Designing a nanobody against a fungal inhibitor I9 domain

How can a binder cover oily side chains while also satisfying the charges and backbone groups beside them, which give up water when buried? That is the problem at this site on an inhibitor I9 domain-containing protein from Fungi incertae sedis. All structures and effects on binding here are computed, and none has been measured.

Target sequence: MSAKTGSYIVVFKPDTPDHVIEKAAKDVEASGGKIGHRYDSTMKGFSATVPDQVITTFQAHENLDYIEADGEVTAYAKSVGIGK

Starting nanobody: EVQLLESGGGLVQAGDSLRLSCAASGRTSGVPLMGWFRQAPGKEREFVAAIRRRGGRTYYADSVKGRFTISRDNAKNTVYLQMNSLKPEDTAIYYCAAAKIVISSFVPEISLYDYWGQGTQVTVSS

Folding the sequences together gives this model.
Amino acid sequence: MSAKTGSYIVVFKPDTPDHVIEKAAKDVEASGGKIGHRYDSTMKGFSATVPDQVITTFQAHENLDYIEADGEVTAYAKSVGIGK
Amino acid sequence: EVQLLESGGGLVQAGDSLRLSCAASGRTSGVPLMGWFRQAPGKEREFVAAIRRRGGRTYYADSVKGRFTISRDNAKNTVYLQMNSLKPEDTAIYYCAAAKIVISSFVPEISLYDYWGQGTQVTVSS
């Protein structure tokens, strides 16, 4: 079993209170992850560099919307309107 | 939340092609990954292919590379599996699946997927 780390964007549902997101970020840090950016205007969430198995624990989080690899969200934003 | 409906299964002969469809409905913005698993009689459900909703990156099990192609239609929230050069070993129930979390190394892992269809039977006779 590998303890590979990845860079992720963790996105919560729009109605998620800020304190829930803050606690989630602290839990990532307690698990050995590092928070990159915190988002609060158009996207409720944060970016993180964290072991892959730690990120899977968010699967049960009631406020989670989705999690995607950091580069994929950026690539998607750049590709809007090109059909891929 | 998200409902998945498969179609396109059937009985074919070895060497034939089939195209499976999986239509997603509900809150599809929260499912960045969709794909296919299959379960042959007496075996565990195994990964076949997946595609990211954003960026379009694809993933394939080694056993289907070069024969199967996964694709999507963003306007219809539908994912397709084009299965060419079918073999009797491809006989299985094919399940559409969708996940809220994309971790590239975990894409083949069944436990990553949160939503499942009811399955469509594909039978390949020799």

Numbering runs sequentially along each chain, with no antibody scheme. In the starting design, the binder's CDR3 loop forms backbone hydrogen bonds with target strand residue I67 and lies against helical residues D52, I55, T56, F58 and Q59. CDR1 and CDR2 meet the target's D65, Y66, E68 and E72. Every swap is in the binder, and each candidate is built from and compared with the best design so far.

1. Would P32→L with G55→Y be a gain or a loss for binding? A large predicted loss. P32 in CDR1 rests against target Y66 and E68, while G55 in CDR2 only grazes target E72. With both enlarged, the candidate has no reliable placement on the target. Either swap could crowd the interface or reshape its loop.

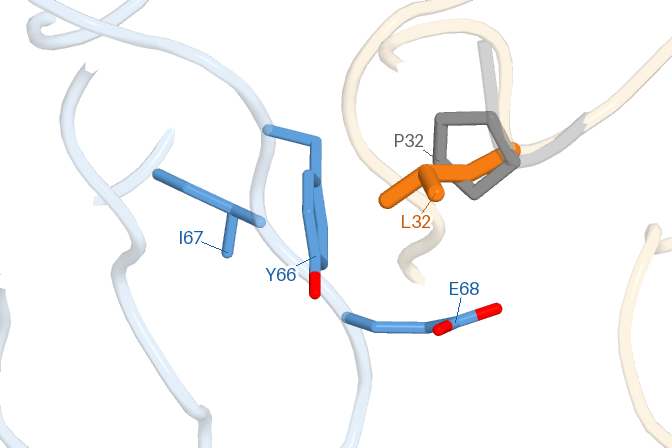
P32→L laid onto the earlier pose near Y66, I67 and E68, with the old side chain gray, the new one orange and target residues blue. Only one of the repeated predictions is pictured each time, with dashes for its possible hydrogen bonds; the discussion ignores those that don't recur across predictions.

2. If the binder carried I103→M, would its binding get stronger? No, it is predicted to weaken. In CDR3, methionine keeps isoleucine's contacts with target Y8, D52 and I55 and adds T56. However, binder I101 loses target F58, F106 loses T56, and S105 loses its hydrogen bond to D52. The longer, flexible side chain may unsettle its neighbors.

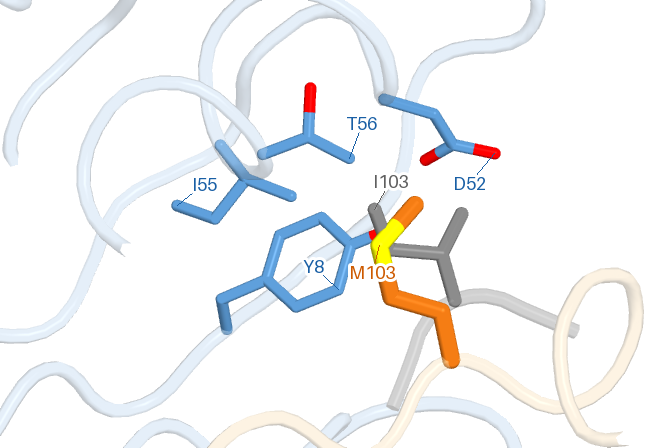
I103→M beside target Y8, D52, I55 and T56.

3. How does K100→Q compare with the best design so far? It probably underperforms by a wide margin. K100 in CDR3 bonds backbone to backbone with target I67, and with glutamine no dependable complex emerges. Glutamine could make that same bond, so lysine's charge or reach presumably matters too.

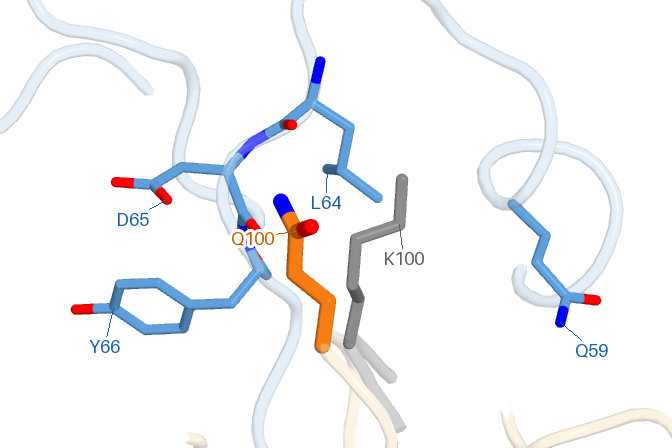
K100→Q laid onto the earlier pose near target Q59, L64, D65 and Y66.

4. Would G30→Q help or hurt binding? It is predicted to help, and it is carried forward. Glycine in CDR1 only brushes target D65 and Y66, whereas glutamine lies against D65 and hydrogen bonds to the backbone of target L64. Binder S29 also gains a bond to D65. These polar contacts seem to outweigh binder R52 no longer resting on target E72.

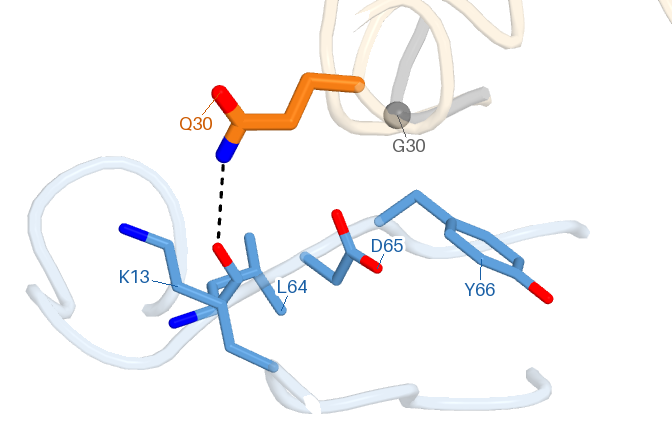
G30→Q beside target K13, L64, D65 and Y66.

5. With I103→M and S111→L, would the binder hold more tightly? No, the prediction is much weaker binding. Position 103 touches the same target residues as before, and position 111 in CDR3 keeps its backbone-mediated bond to target Q59. Binder R52 gains a salt bridge to target E68, but I101 again loses target F58. That recurring change may contribute, though leucine's share is unknown.

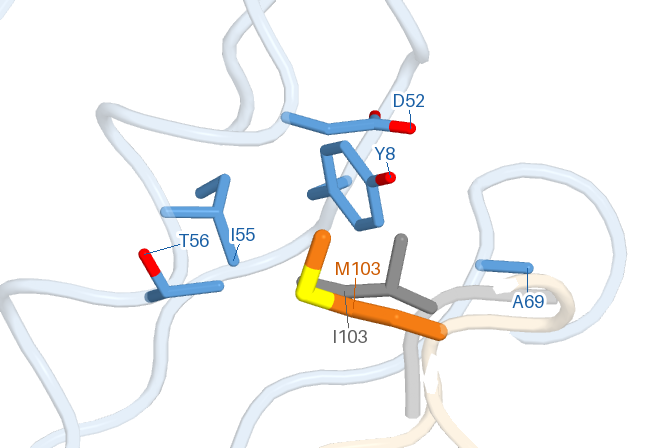
I103→M among target Y8, D52, I55, T56 and A69.

6. How does a candidate with P32→R, R54→F and S111→I fare? It probably falls far behind. In the best design so far, P32 touches target Y66, R54 in CDR2 touches E72, and S111 bonds to Q59. The candidate finds no convincing pose. Removing a positive charge near acidic target residues could hurt, but the swaps cannot be separated.

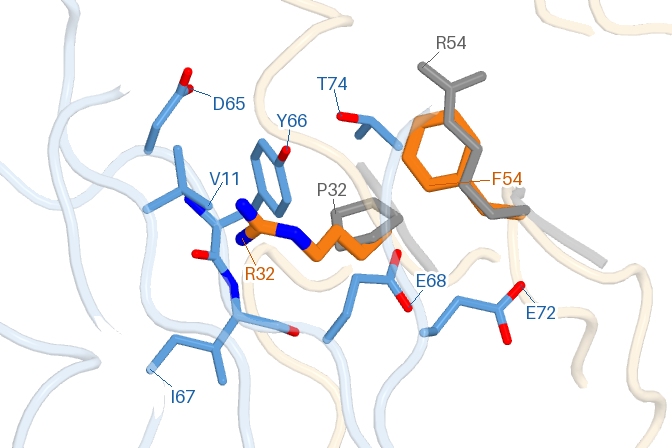
P32→R and R54→F laid onto the earlier pose near target D65, Y66, E68 and E72.

7. Are P32→A, K100→P and L112→M together a gain or a loss? A heavy predicted loss. P32's contact with target Y66, K100's bonds to Q59 and I67, and the bond from CDR3's L112 to Q59 give way to an uncertain placement. Proline lacks a backbone amide hydrogen and suits strand pairing poorly, making K100→P one plausible cause.

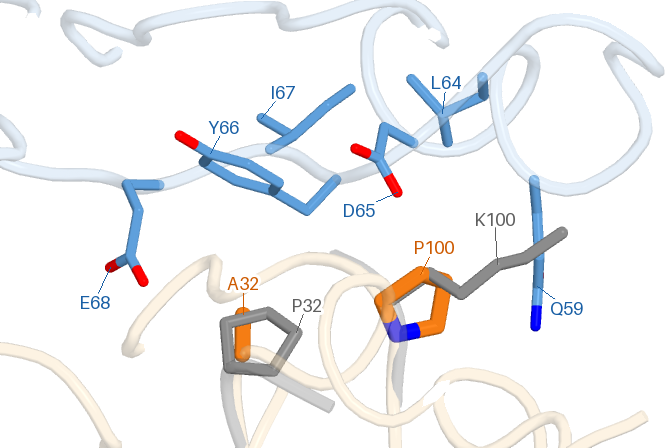
K100→P and P32→A laid onto the earlier pose near target Q59, Y66, I67 and E68.

8. Would R57→N, S105→M and L112→W strengthen binding? No, it is expected to weaken sharply, and the pose becomes unreliable. R57 in CDR2 has no lasting target contact, while S105 and L112 in CDR3 bond to target D52 and Q59, respectively. Methionine removes serine's hydroxyl and tryptophan adds considerable bulk, but neither is tested alone.

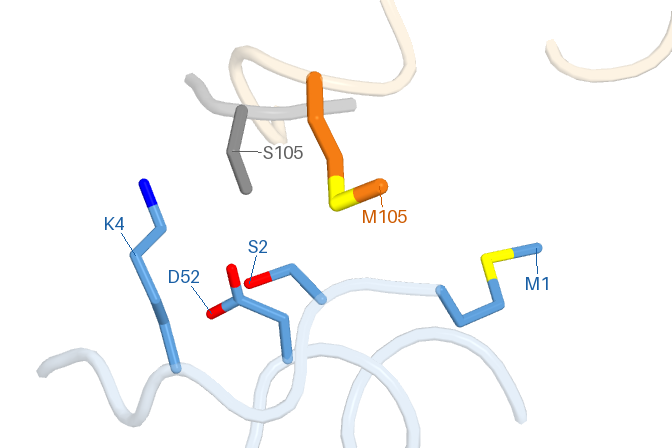
S105→M near target M1, S2, K4 and D52.

9. How does P32→I alone measure up? It probably does far worse. Proline sits against target Y66, and isoleucine leaves the binder without a trustworthy pose. Since both are nonpolar, proline's compact ring or its restraint on the CDR1 backbone is likely what counts.

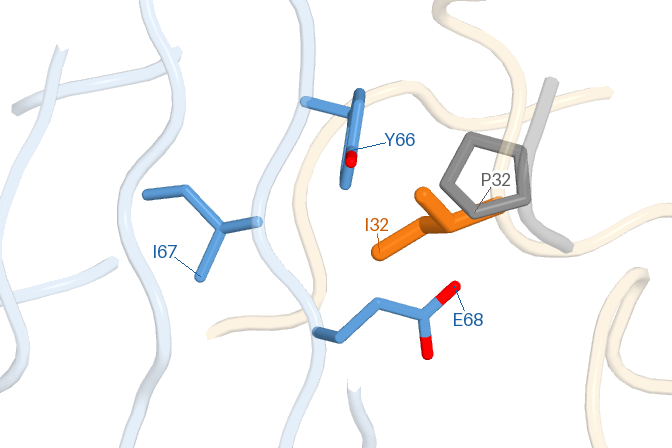
P32→I laid onto the earlier pose near target Y66, I67 and E68.

10. Would S29→Y be a gain or a loss? A large loss, by prediction. Serine in CDR1 hydrogen bonds to target D65, but tyrosine makes no persistent contact, and binder Q30 loses its bond to the target's L64 backbone. Tyrosine's hydroxyl probably sits too far out to stand in for serine's.

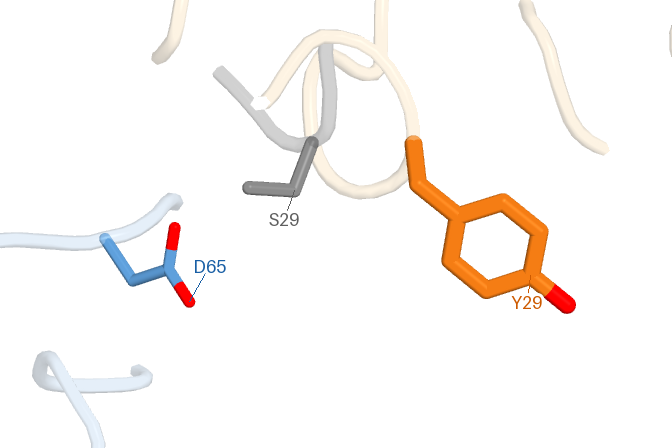
S29→Y near target D65.

11. If the binder carried Q30→S and S104→D, would it bind better? Yes, it is predicted to, and both swaps are kept. Position 30 stays against target D65 and trades its bond to the L64 backbone for one to D65, which binder S29 stops bonding. In CDR3, S104 skims target D70, while aspartate has no regular partner. The contacts do not clearly explain the gain or assign it to either swap.

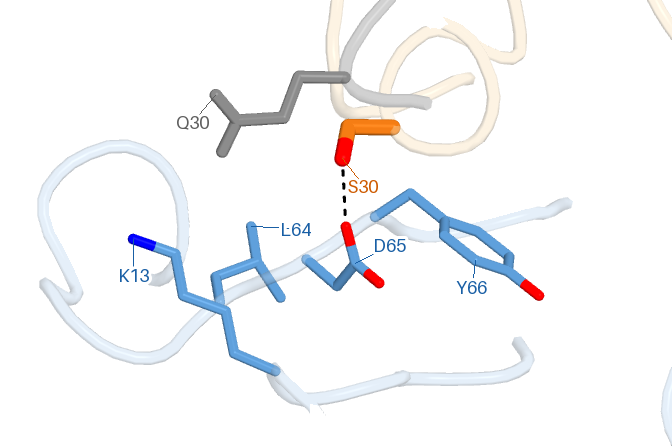
Q30→S beside target K13, L64, D65 and Y66.

12. Where do I101→L and D114→A leave the candidate? Probably far below the best design so far. I101 in CDR3 nestles among target F58, Q59, L64 and I67. Leucine keeps Q59 and I67 and reaches T56, but misses F58 and L64. Alanine removes D114's hydrogen bond to target Q59. Poorer nonpolar fit and the missing bond could both contribute.

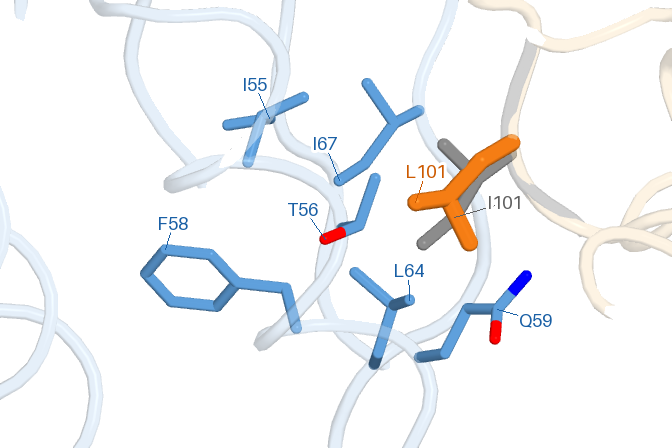
I101→L among target I55, T56, F58, Q59, L64 and I67.

13. Would L112→F with D114→E help or hurt? The pair is predicted to hurt. Phenylalanine lies against target T56 and Q59 but gives up the backbone-mediated bond to Q59. The longer acid at 114 scarcely reaches Q59, and binder I101 loses target F58. Added surface contact apparently fails to replace well-placed hydrogen bonds.

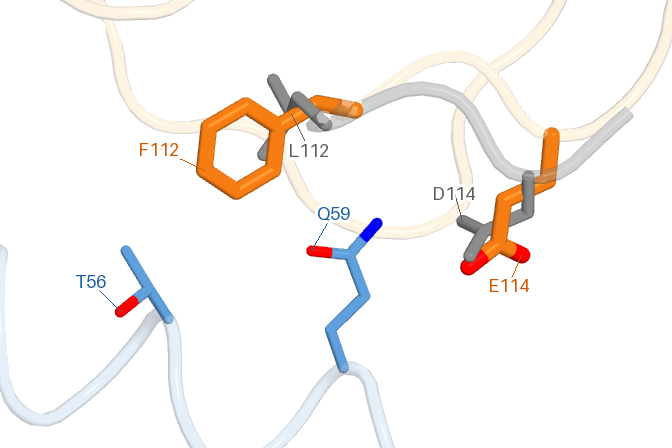
L112→F and D114→E beside target T56 and Q59.

14. Would P32→Y, K100→V and Y113→H tighten binding? No, it is modelled as far weaker, with no credible pose. Beforehand, P32 meets target Y66 and E68, K100 pairs with I67, and Y113 in CDR3 lightly touches Q59. Positions 32 and 100 have each proved sensitive alone, so the result says little about histidine.

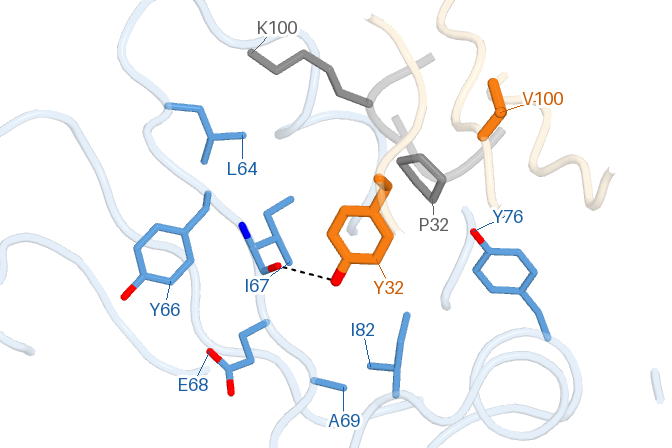
P32→Y and K100→V near target L64, Y66, I67 and E68.

15. How does K100→F compare with the best design so far? It probably underperforms badly. The backbone bond to target I67 survives, so contacts alone do not explain the drop. As with glutamine, losing a flexible, positively charged side chain near target D65 may be the cost.

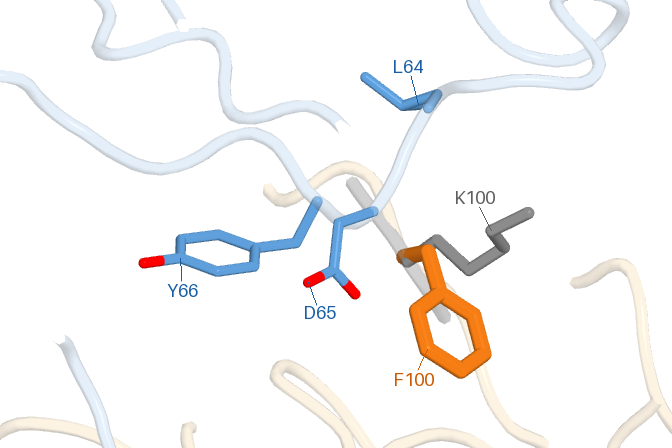
K100→F beside target L64, D65 and Y66.

16. Are K100→R, S105→D and S111→N a gain or a loss? A predicted gain, and all are carried forward. Arginine keeps the positive charge and the pairing with target I67, and also bonds to Q59's backbone. Position 105 exchanges its hydrogen bond to target D52 for a salt bridge to K4, though it now sits near D52's like charge. N111 preserves the bond to Q59. The new polar contacts plausibly help, but no swap earns individual credit.

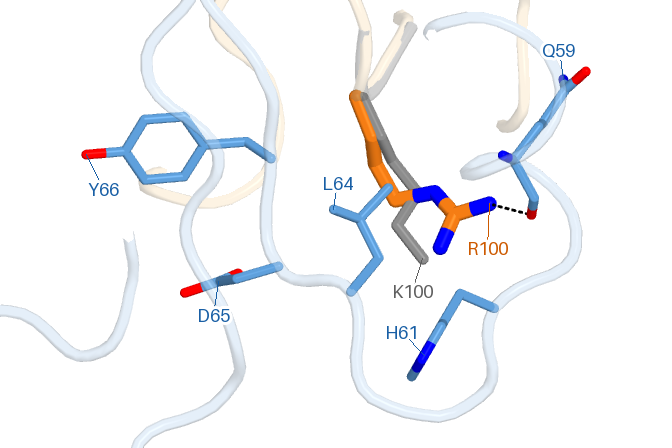
K100→R beside target Q59, H61, L64, D65 and Y66.

17. With S29→G and I101→M, would binding get stronger? No, it is expected to weaken. Position 29 only grazes target Y66 either way. Methionine at 101, like leucine, trades target F58 and L64 for T56. New contacts from binder R52 to target E72 and from I103 to T56 apparently do not compensate.

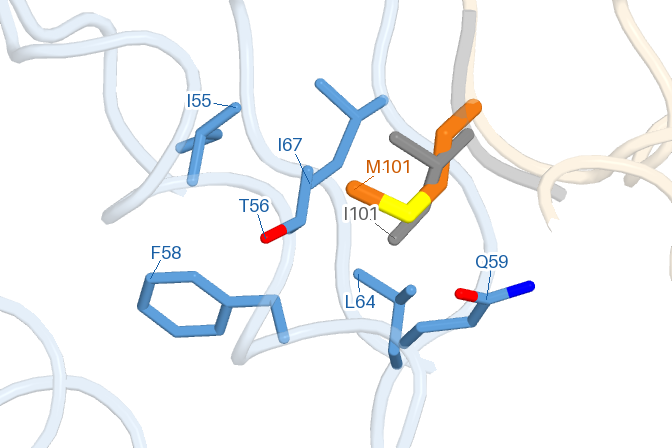
I101→M among target I55, T56, F58, Q59, L64 and I67.

18. How do P32→K and I101→V fare together? They probably do much worse. Lysine retains the contacts with target Y66 and E68, but the smaller valine touches only Q59 and I67. Binder R100 gains contacts with target L64 and Y66, and I103 with T56. Leaving F58 and L64 uncovered at position 101 may be costly, as may losing proline's rigidity.

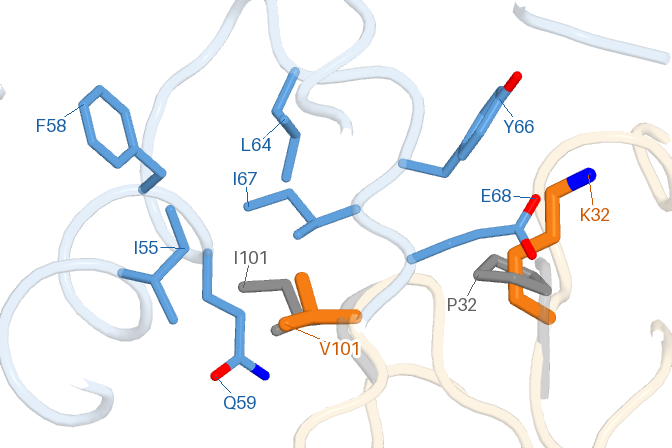
I101→V and P32→K near target F58, Q59, L64, Y66, I67 and E68.

The best design overall is candidate 16, which carries G30→S, K100→R, S104→D, S105→D and S111→N relative to the start. It is predicted to bind far better than the starting nanobody, and its interface is modelled with confidence.

Final sequence: EVQLLESGGGLVQAGDSLRLSCAASGRTSSVPLMGWFRQAPGKEREFVAAIRRRGGRTYYADSVKGRFTISRDNAKNTVYLQMNSLKPEDTAIYYCAAARIVIDDFVPEINLYDYWGQGTQVTVSS

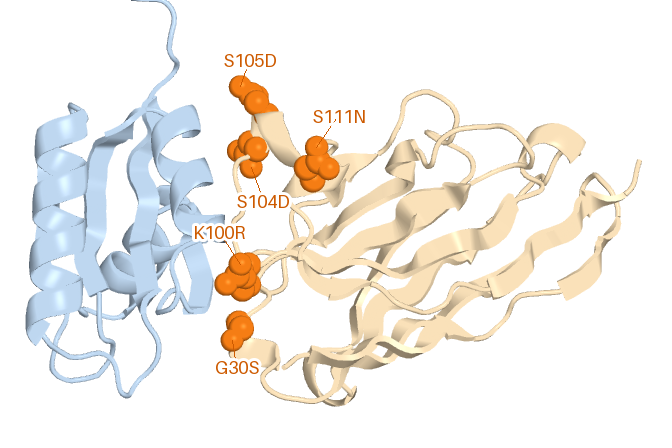
The final complex, with the target pale blue, the binder pale orange and side chains that differ from the start as orange spheres.

What does this target want from a binder? The predictions favor a CDR3 that pairs with target I67 through the backbone at positions 100 and 102, with arginine or lysine at 100. They favor isoleucine at 101 against target F58, Q59, L64 and I67, although its replacements all came with other swaps, and isoleucine over methionine at 103 against Y8, D52 and I55. Proline is preferred at 32, beside target Y66 and E68.

Around this core, the favored design uses polar partners. Binder R27 and S30 meet target D65, R54 meets E68, R57 meets E72, D105 meets K4, and framework E1 meets K13. Binder N111 and D114 bond to target Q59, while F106 and L112 cover T56. The predictions argue against replacing P32, putting an uncharged residue at 100 or tyrosine at 29, and making swaps that pull position 101 away from target F58 or cost the hydrogen bonds to Q59.